# Redesigning a helical minibinder against a DUF5659 protein

The starting design was a 76-residue minibinder that laid two helices against a DUF5659 domain-containing protein from Leifsonia sp. 71-9.

Starting binder: MRERERREREEDEKFERRLKMLREHMKKMLLEILELLAAGDEESEKLAAEAAEQYEELRRQYEEVKRAYEEFRRRR

Target, possibly one domain of the full protein: MTRQEALDIMQNEDLEQFAFFGLPYHPNRVLIYKRGAQWIVENTDERAAPGATRTFVSEEGALDLFVERLRLSAVE

A model of the two together, with the target as the first chain:
Amino acid sequence: MTRQEALDIMQNEDLEQFAFFGLPYHPNRVLIYKRGAQWIVENTDERAAPGATRTFVSEEGALDLFVERLRLSAVE
Amino acid sequence: MRERERREREEDEKFERRLKMLREHMKKMLLEILELLAAGDEESEKLAAEAAEQYEELRRQYEEVKRAYEEFRRRR
């Protein structure tokens, strides 16, 4: 999905509280950020330890997973 | 009676306007964060992290106003 689509979904579904965008790590968040040419999506646990790391060449693929994980966090 | 209803309606409009402005600002900040992440250089990463922390403060303000509005409506 595009940036605009992702941002619209985040606001409409109240997902912003589950998101973060890099360092320093915050506990219990879904992260999206870029390192070099790769987009990274990962989750942090209650101790702010990162895990479930996936990498993407495209921002759009990263945003797809980012939003999917945000939706899972909202259900839990 | 008419005065009370007018004041309540005006207060509703104030809350809604304030929430709308905060949501619009949050969306602009999120877009800026993603643009900085996409740039990918060290300075942009630092600016994205700073923007993410500012975004967290704005998100907390939004939640505070939202909660106050819910309480106002419940007491009506």
């Amino acid at each position: 999905m595009t940036r605009q689509e992702a941002l619209d979904i985040m606001q409409n579904e109240d997902l912003e509280q589950f998101a973060f965008f890099g360092l320093p790590y915050h506990p219990n968040r879904v992260l999206i950020y870029k390192r070099g040419a790769q987009w990274i999506v990962e989750n942090t646990d209650e101790r702010a330890a990162p895990g479930a790391t996936r990498t993407f060449v495209s921002e759009e693929g990263a945003l797809d997973l980012f939003v999917e994980r945000l939706r899972l966090s909202a259900v839990e | 009676m008419r005065e009370r209803e007018r004041r309540e309606r005006e207060e509703d409009e104030k809350f809604e306007r304030r929430l709308k402005m905060l949501r619009e600002h949050m969306k602009k900040m999120l877009l800026e964060i993603l643009e900085l992440l996409a740039a990918g250089d060290e300075e942009s990463e630092k600016l994205a992290a700073e923007a993410a922390e500012q975004y967290e403060e704005l998100r907390r303000q939004y939640e505070e106003v939202k909660r106050a509005y819910e309480e106002f409506r419940r007491r009506r």

All structures and binding effects here were computed, so experiments might show something different.

Along binder helix 1, L30, L31, I33, L34 and L37 covered a patch formed by the target's R3, L7, F21, Y33 and W39, while K27 made a salt bridge to target D8. On helix 2, A52 sat against target F20 and F21, Y55 leaned on target E16, and E56 and K66 paired with target R29 and D14, respectively. Each round changed the binder and was compared with the baseline, meaning the best design so far.

## 1. L34->A and Y55->M

Binder L34 rested on target R3 and L7, and Y55 on target E16. Predicted binding with these changes worsened sharply, and they were dropped. No reliable bound arrangement emerged, leaving no new contacts to inspect. Alanine may have left a gap, but its effect could not be separated from the methionine's.

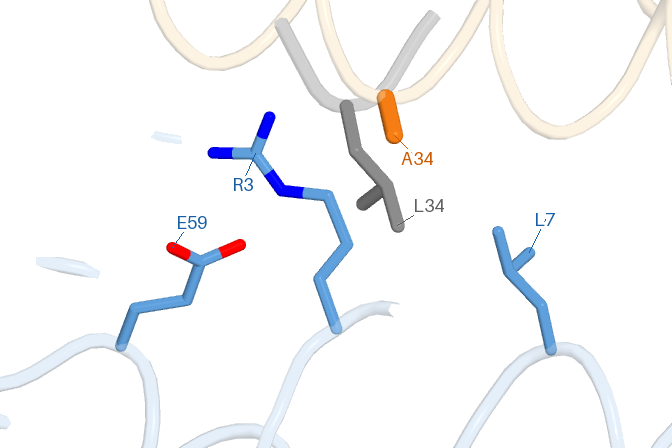
L34->A beside target R3, L7 and E59, with the old side chain in gray, the new one in orange and target residues in blue. Only one of the repeated predictions is pictured each time, with dashes for its possible hydrogen bonds; the text counts only contacts that most of the models share.

## 2. L34->M and Y55->N

The leucine against target R3 and L7 became methionine, and the tyrosine against target E16 became asparagine. In sum, the prediction was a neutral change, so the baseline stayed. M34 reached target R3, F21, W39 and E59, while N55 had no lasting partner. Flexible, nonpolar methionine seemed a workable stand-in for leucine, though a gain there could have hidden a loss at 55.

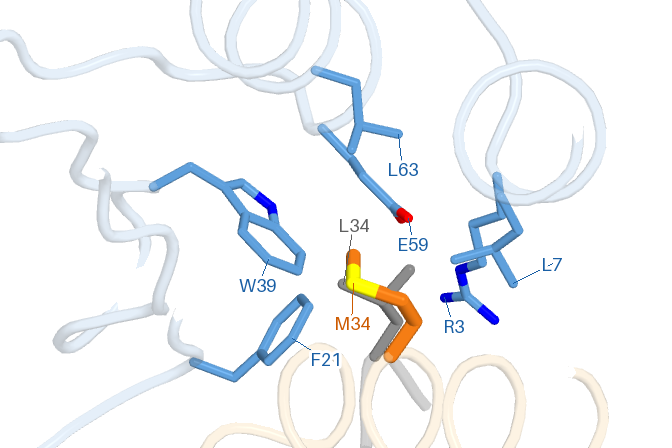
L34->M among target R3, L7, F21, W39 and E59.

## 3. L34->F and E56->K

L34 touched target R3 and L7, while E56 lay on target F20 and paired with R29. The changes weakened predicted binding and were not kept. F34 contacted target R3, L7, F21, I32 and L63, whereas K56 only grazed target H26. Trading a salt bridge for a positive charge was a plausible cost, although the rigid phenyl ring may also have fitted poorly.

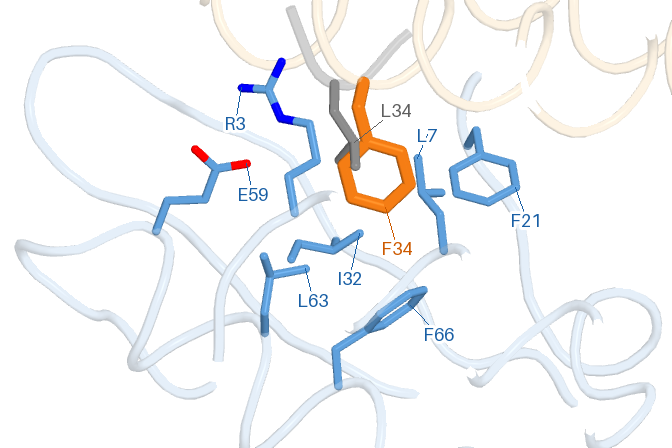
L34->F among target R3, L7, F21, I32 and L63.

## 4. I33->V and E35->A

Binder I33 sat on target F21, and E35 just brushed target R3. Modelled binding with the pair held, leaving the baseline in place. V33 still met F21 and A35 still brushed R3, suggesting that neither isoleucine's extra carbon nor the glutamate's charge had contributed much.

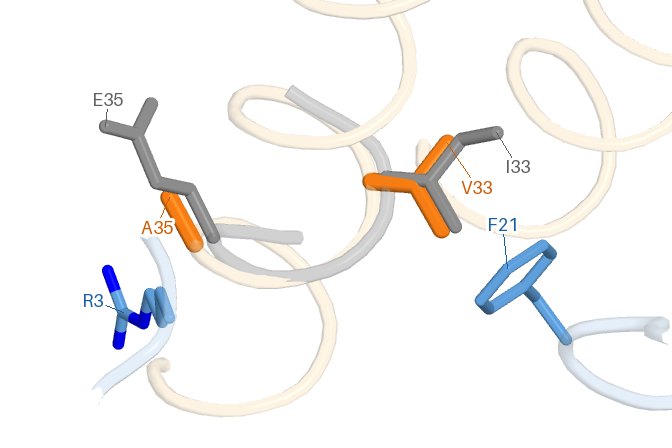
I33->V and E35->A with target R3 and F21.

## 5. Y55->R

This round changed only the tyrosine lying against target E16. The predicted result was a large setback, and arginine was discarded. The binder had no dependable placement, so contacts could not explain the loss. Since asparagine had been tolerated alongside M34, the trouble may have been arginine's own length or charge. A nearby glutamate did not guarantee a useful salt bridge.

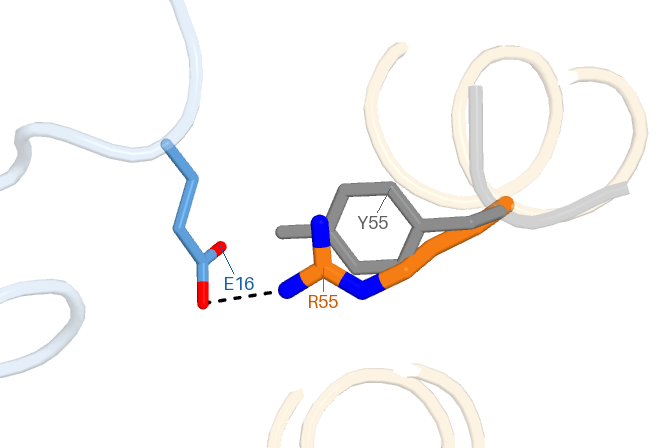
Y55->R beside target E16.

## 6. K27->Y and L34->H

K27 lay along target L7 and Q11 and paired with D8, while L34 covered target R3 and L7. The changes weakened computed binding, and neither was retained. Y27 kept lysine's neighbours and hydrogen-bonded to D8, but H34 touched only R3. That made the polar histidine the likelier culprit, though this round did not isolate it.

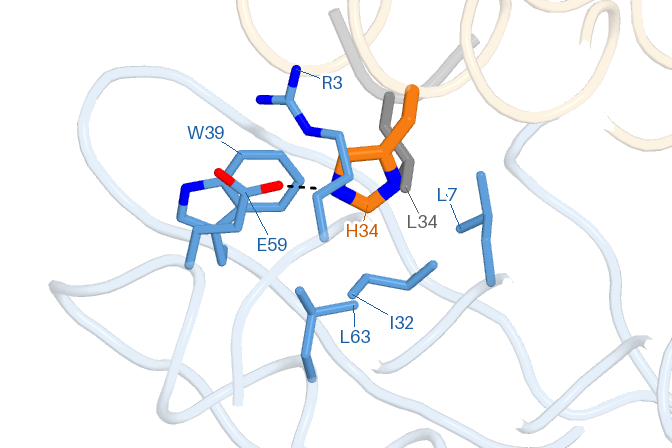
L34->H among target R3, L7, I32 and W39.

## 7. M26->K and E53->Q

M26 rested against target E16, and E53 hydrogen-bonded to target H26. Predicted binding with these changes improved, and both entered the baseline. K26 formed a salt bridge with E16, while Q53 only skimmed target F20, P24 and H26. Binder Y55 also gained a hydrogen bond to E16 and contact with target F21. Giving the target's carboxylate a positive partner was an appealing explanation, but neither change was tested alone.

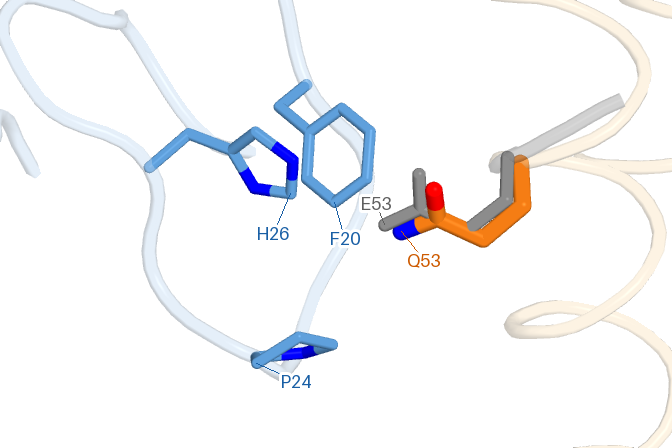
E53->Q near target F20, P24 and H26.

## 8. I33->L

The isoleucine on target F21 was exchanged for its isomer. The prediction amounted to a setback, so I33 stayed. L33 still touched F21, but binder A52 lost its hold on target F20 and F21. Isoleucine and the tolerated valine both branch next to the backbone. Leucine branches farther out, which may have disturbed the seating of the neighbouring helix.

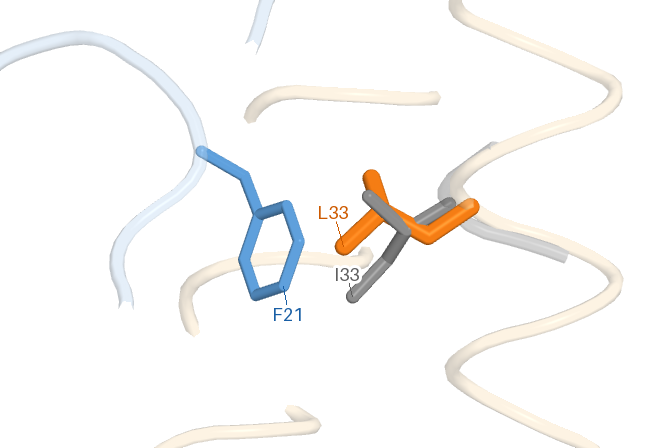
I33->L beside target F21.

## 9. A52->W and E63->N

A52 was tucked against target F20 and F21, and E63 sat near the similarly charged target D14. The pair greatly weakened predicted binding and was rejected. W52 touched target A19, F20 and F21, and N63 had no consistent contact. Meanwhile, binder Y55 came off F21 and E56 came off F20. The bulky indole probably wedged helix 2 away, outweighing any relief of repulsion, although N63 could have contributed to the loss.

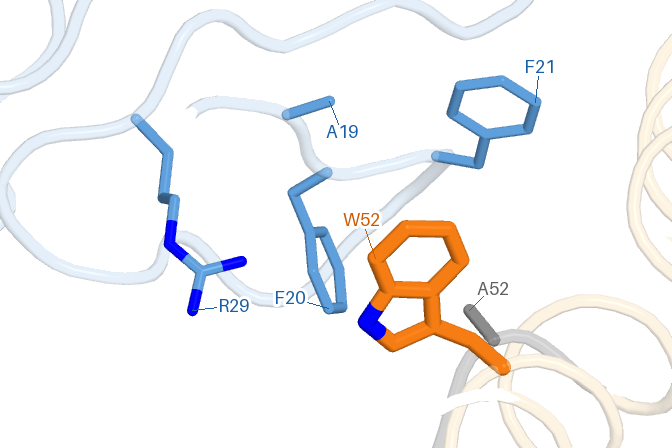
A52->W with target A19, F20, F21 and R29.

## 10. E24->D

E24, on binder helix 1, had no persistent contact with the target. Binding with E24->D was predicted to hold, and the baseline was unchanged. Aspartate found no partner either, as seemed reasonable for a shorter side chain of the same charge outside the interface.

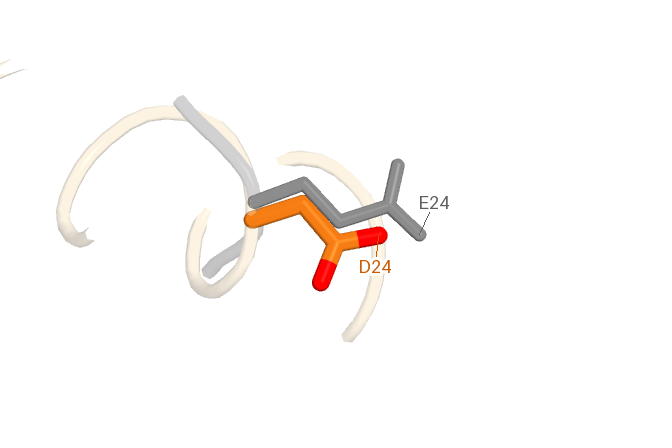
E24->D, with no target residue close enough to draw.

## 11. L34->K and Y55->W

L34 met target R3 and L7, while Y55 now lay against target E16 and F21 and hydrogen-bonded to E16. Overall, this was a severe predicted setback, and both changes were dropped. No trustworthy complex was available to show why. Lysine may have put a positive charge among nonpolar residues and beside R3, while tryptophan was bulkier than tyrosine and lacked its hydroxyl.

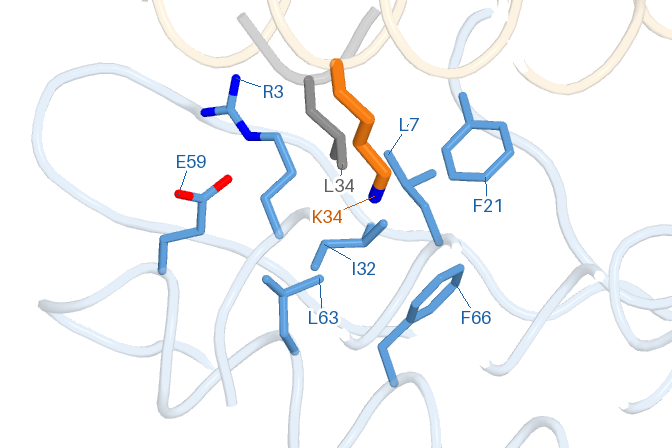
L34->K among target R3, L7, F21, I32 and E59.

## 12. L31->D and E35->S

In this baseline, L31 leaned on target L7 and E35 made only glancing contact with target R3. The changes improved predicted binding, and both were carried forward. D31 engaged R3 through a salt bridge and a backbone hydrogen bond, and S35 hydrogen-bonded to it too. Binder L34 lost contact with L7, and L37 with target F21. Polar partners for the arginine apparently outweighed the lost packing, with the credit belonging to the pair.

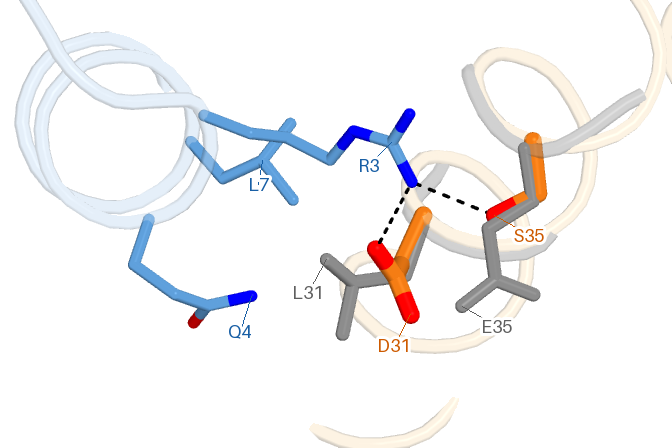
L31->D and E35->S with target R3, Q4 and L7.

## 13. K27->Y

K27, still against target L7 and Q11 and paired with D8, was now changed alone. Computed binding with tyrosine held steady, so lysine remained. Y27 lay across the same residues and hydrogen-bonded to D8, apparently making up for the salt bridge. This strengthened the suspicion of H34 in round 6, although the baseline had since changed.

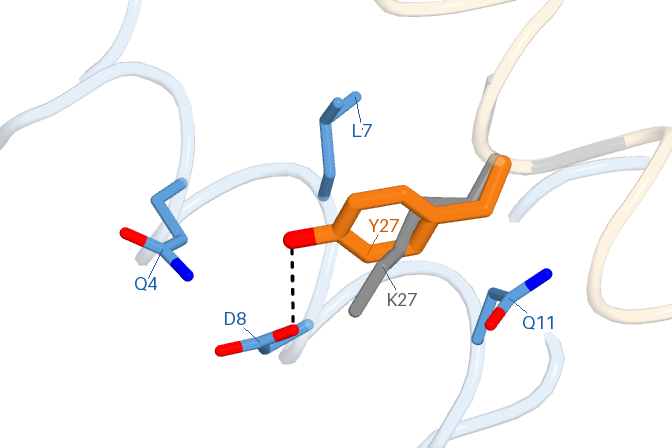
K27->Y beside target Q4, L7, D8 and Q11.

## 14. L30->A

Binder L30 sat against target L7 and F21. The predicted verdict was an improvement, and A30 joined the baseline. Alanine kept both contacts. Elsewhere, binder R23 settled against target Q11, D31 against target R3 and L34 against F21, while Y55 lost its packing on target E16 but kept the hydrogen bond. The smaller side chain probably let helix 1 sit more snugly.

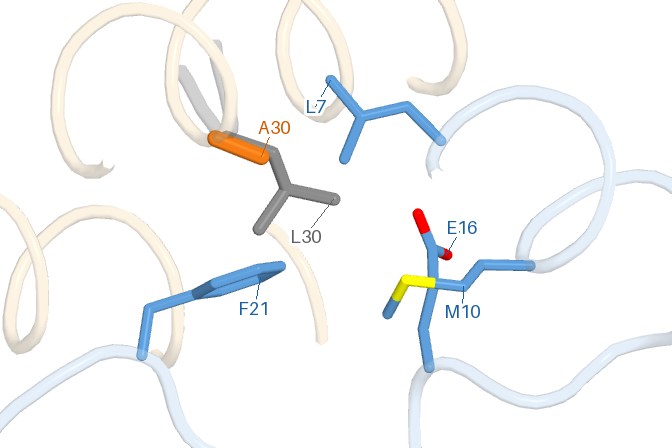
L30->A with target L7, M10, E16 and F21.

## 15. R23->K and A39->E

R23 rested on target Q11 and shared a backbone hydrogen bond with it, whereas A39 had no regular target partner. The changes had essentially no effect on predicted binding and were not adopted. K23 preserved both interactions and E39 stayed clear of the target, which likely explained the tolerance.

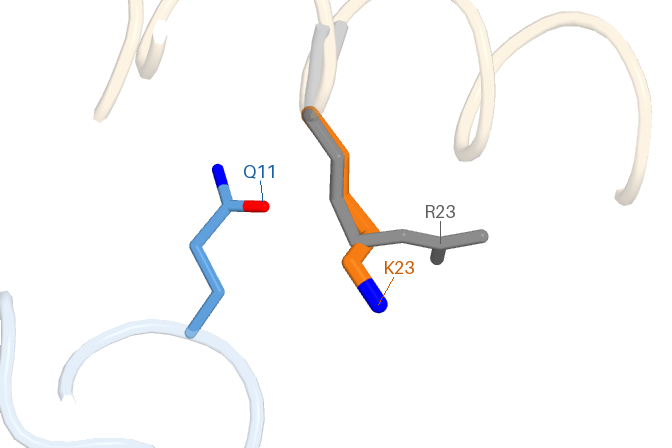
R23->K beside target Q11.

## 16. R23->K

The arginine against target Q11 was next replaced by itself. Modelled binding with R23->K stayed about level, and the baseline kept arginine. Lysine reproduced the packing and backbone hydrogen bond, suggesting that neither needed arginine's guanidinium group.

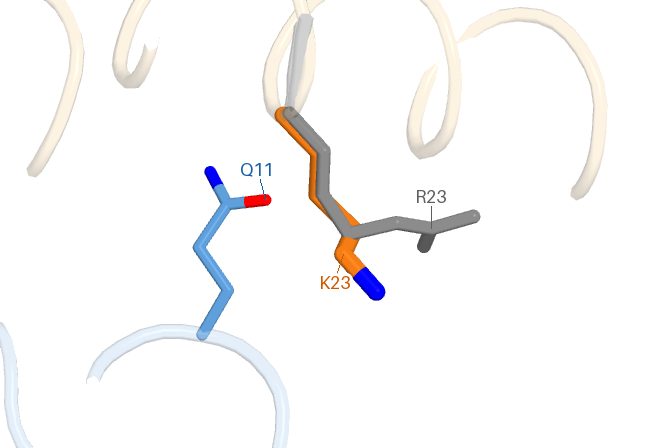
R23->K with target Q11.

## 17. D31->N

D31 held target R3 through packing, a backbone hydrogen bond and a salt bridge. The change came out neutral in the prediction, and aspartate stayed. N31 retained the packing and backbone bond, with a hydrogen bond replacing the salt bridge. A short hydrogen-bond acceptor therefore seemed sufficient, even without a negative charge.

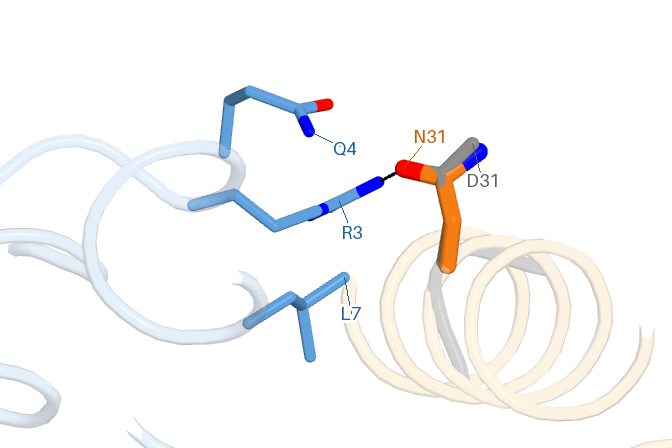
D31->N near target R3, Q4 and L7.

## 18. R23->K and R76->Q

R23 contacted target Q11, while R76, at the binder's C-terminus, had no stable target contact. The pair left predicted binding about the same and was not kept. K23 again met Q11 as arginine had, and Q76 remained unengaged, so the interface presumably changed little.

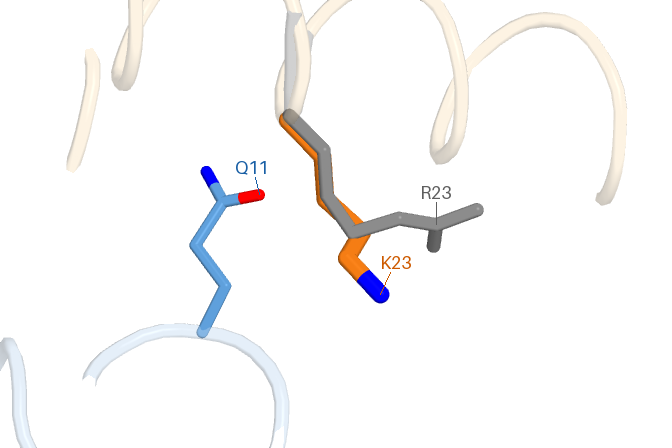
R23->K next to target Q11.

## The final design and what the predictions favored

The best design was the baseline from round 14, carrying M26->K, L30->A, L31->D, E35->S and E53->Q. Its interface was confidently modelled, and its predicted binding was far better than the starting design's.

Final binder: MRERERREREEDEKFERRLKMLREHKKKMADEILSLLAAGDEESEKLAAEAAQQYEELRRQYEEVKRAYEEFRRRR

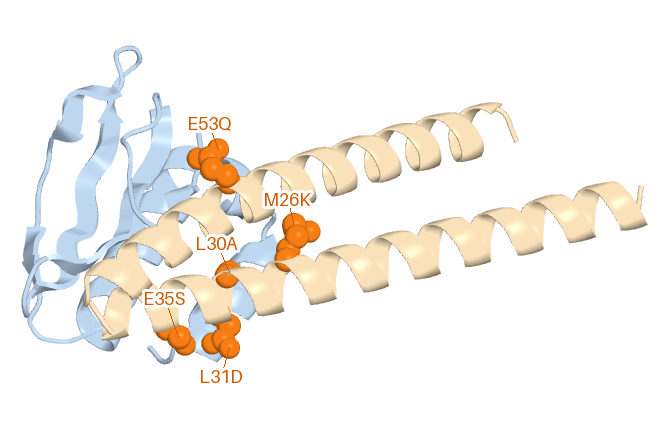
The whole final complex, with the target in pale blue, the binder in pale orange and side chains that differ from the start as orange spheres.

The predictions favored a closely fitted nonpolar centre over target L7, F20, F21 and W39. On the binder, that meant alanine at 30, isoleucine or valine at 33, leucine or possibly methionine at 34, and probably a small residue at 52. Binder L37 and A38 also covered W39 but were never varied. Tyrosine at 55 linked this centre to the polar edge by touching F21 and hydrogen-bonding to target E16.

Around that edge, the favored designs offered complementary partners: lysine at 26 for target E16, lysine or tyrosine at 27 for target D8, aspartate or asparagine at 31 with serine at 35 for target R3, and glutamate at 56 for target R29. Binder position 23 accepted arginine or lysine, and positions 24, 39 and 76 tolerated what was tried.

The clearest things to avoid, each predicted to be less favorable on its own, were arginine at 55 and leucine at 30 or 33. Paired changes also cast doubt on alanine, lysine or rings at 34, tryptophan at 52, methionine or tryptophan at 55, and lysine at 56. Overall, the predictions favored compact nonpolar side chains that let both helices settle, surrounded by polar groups matched to the target's charges.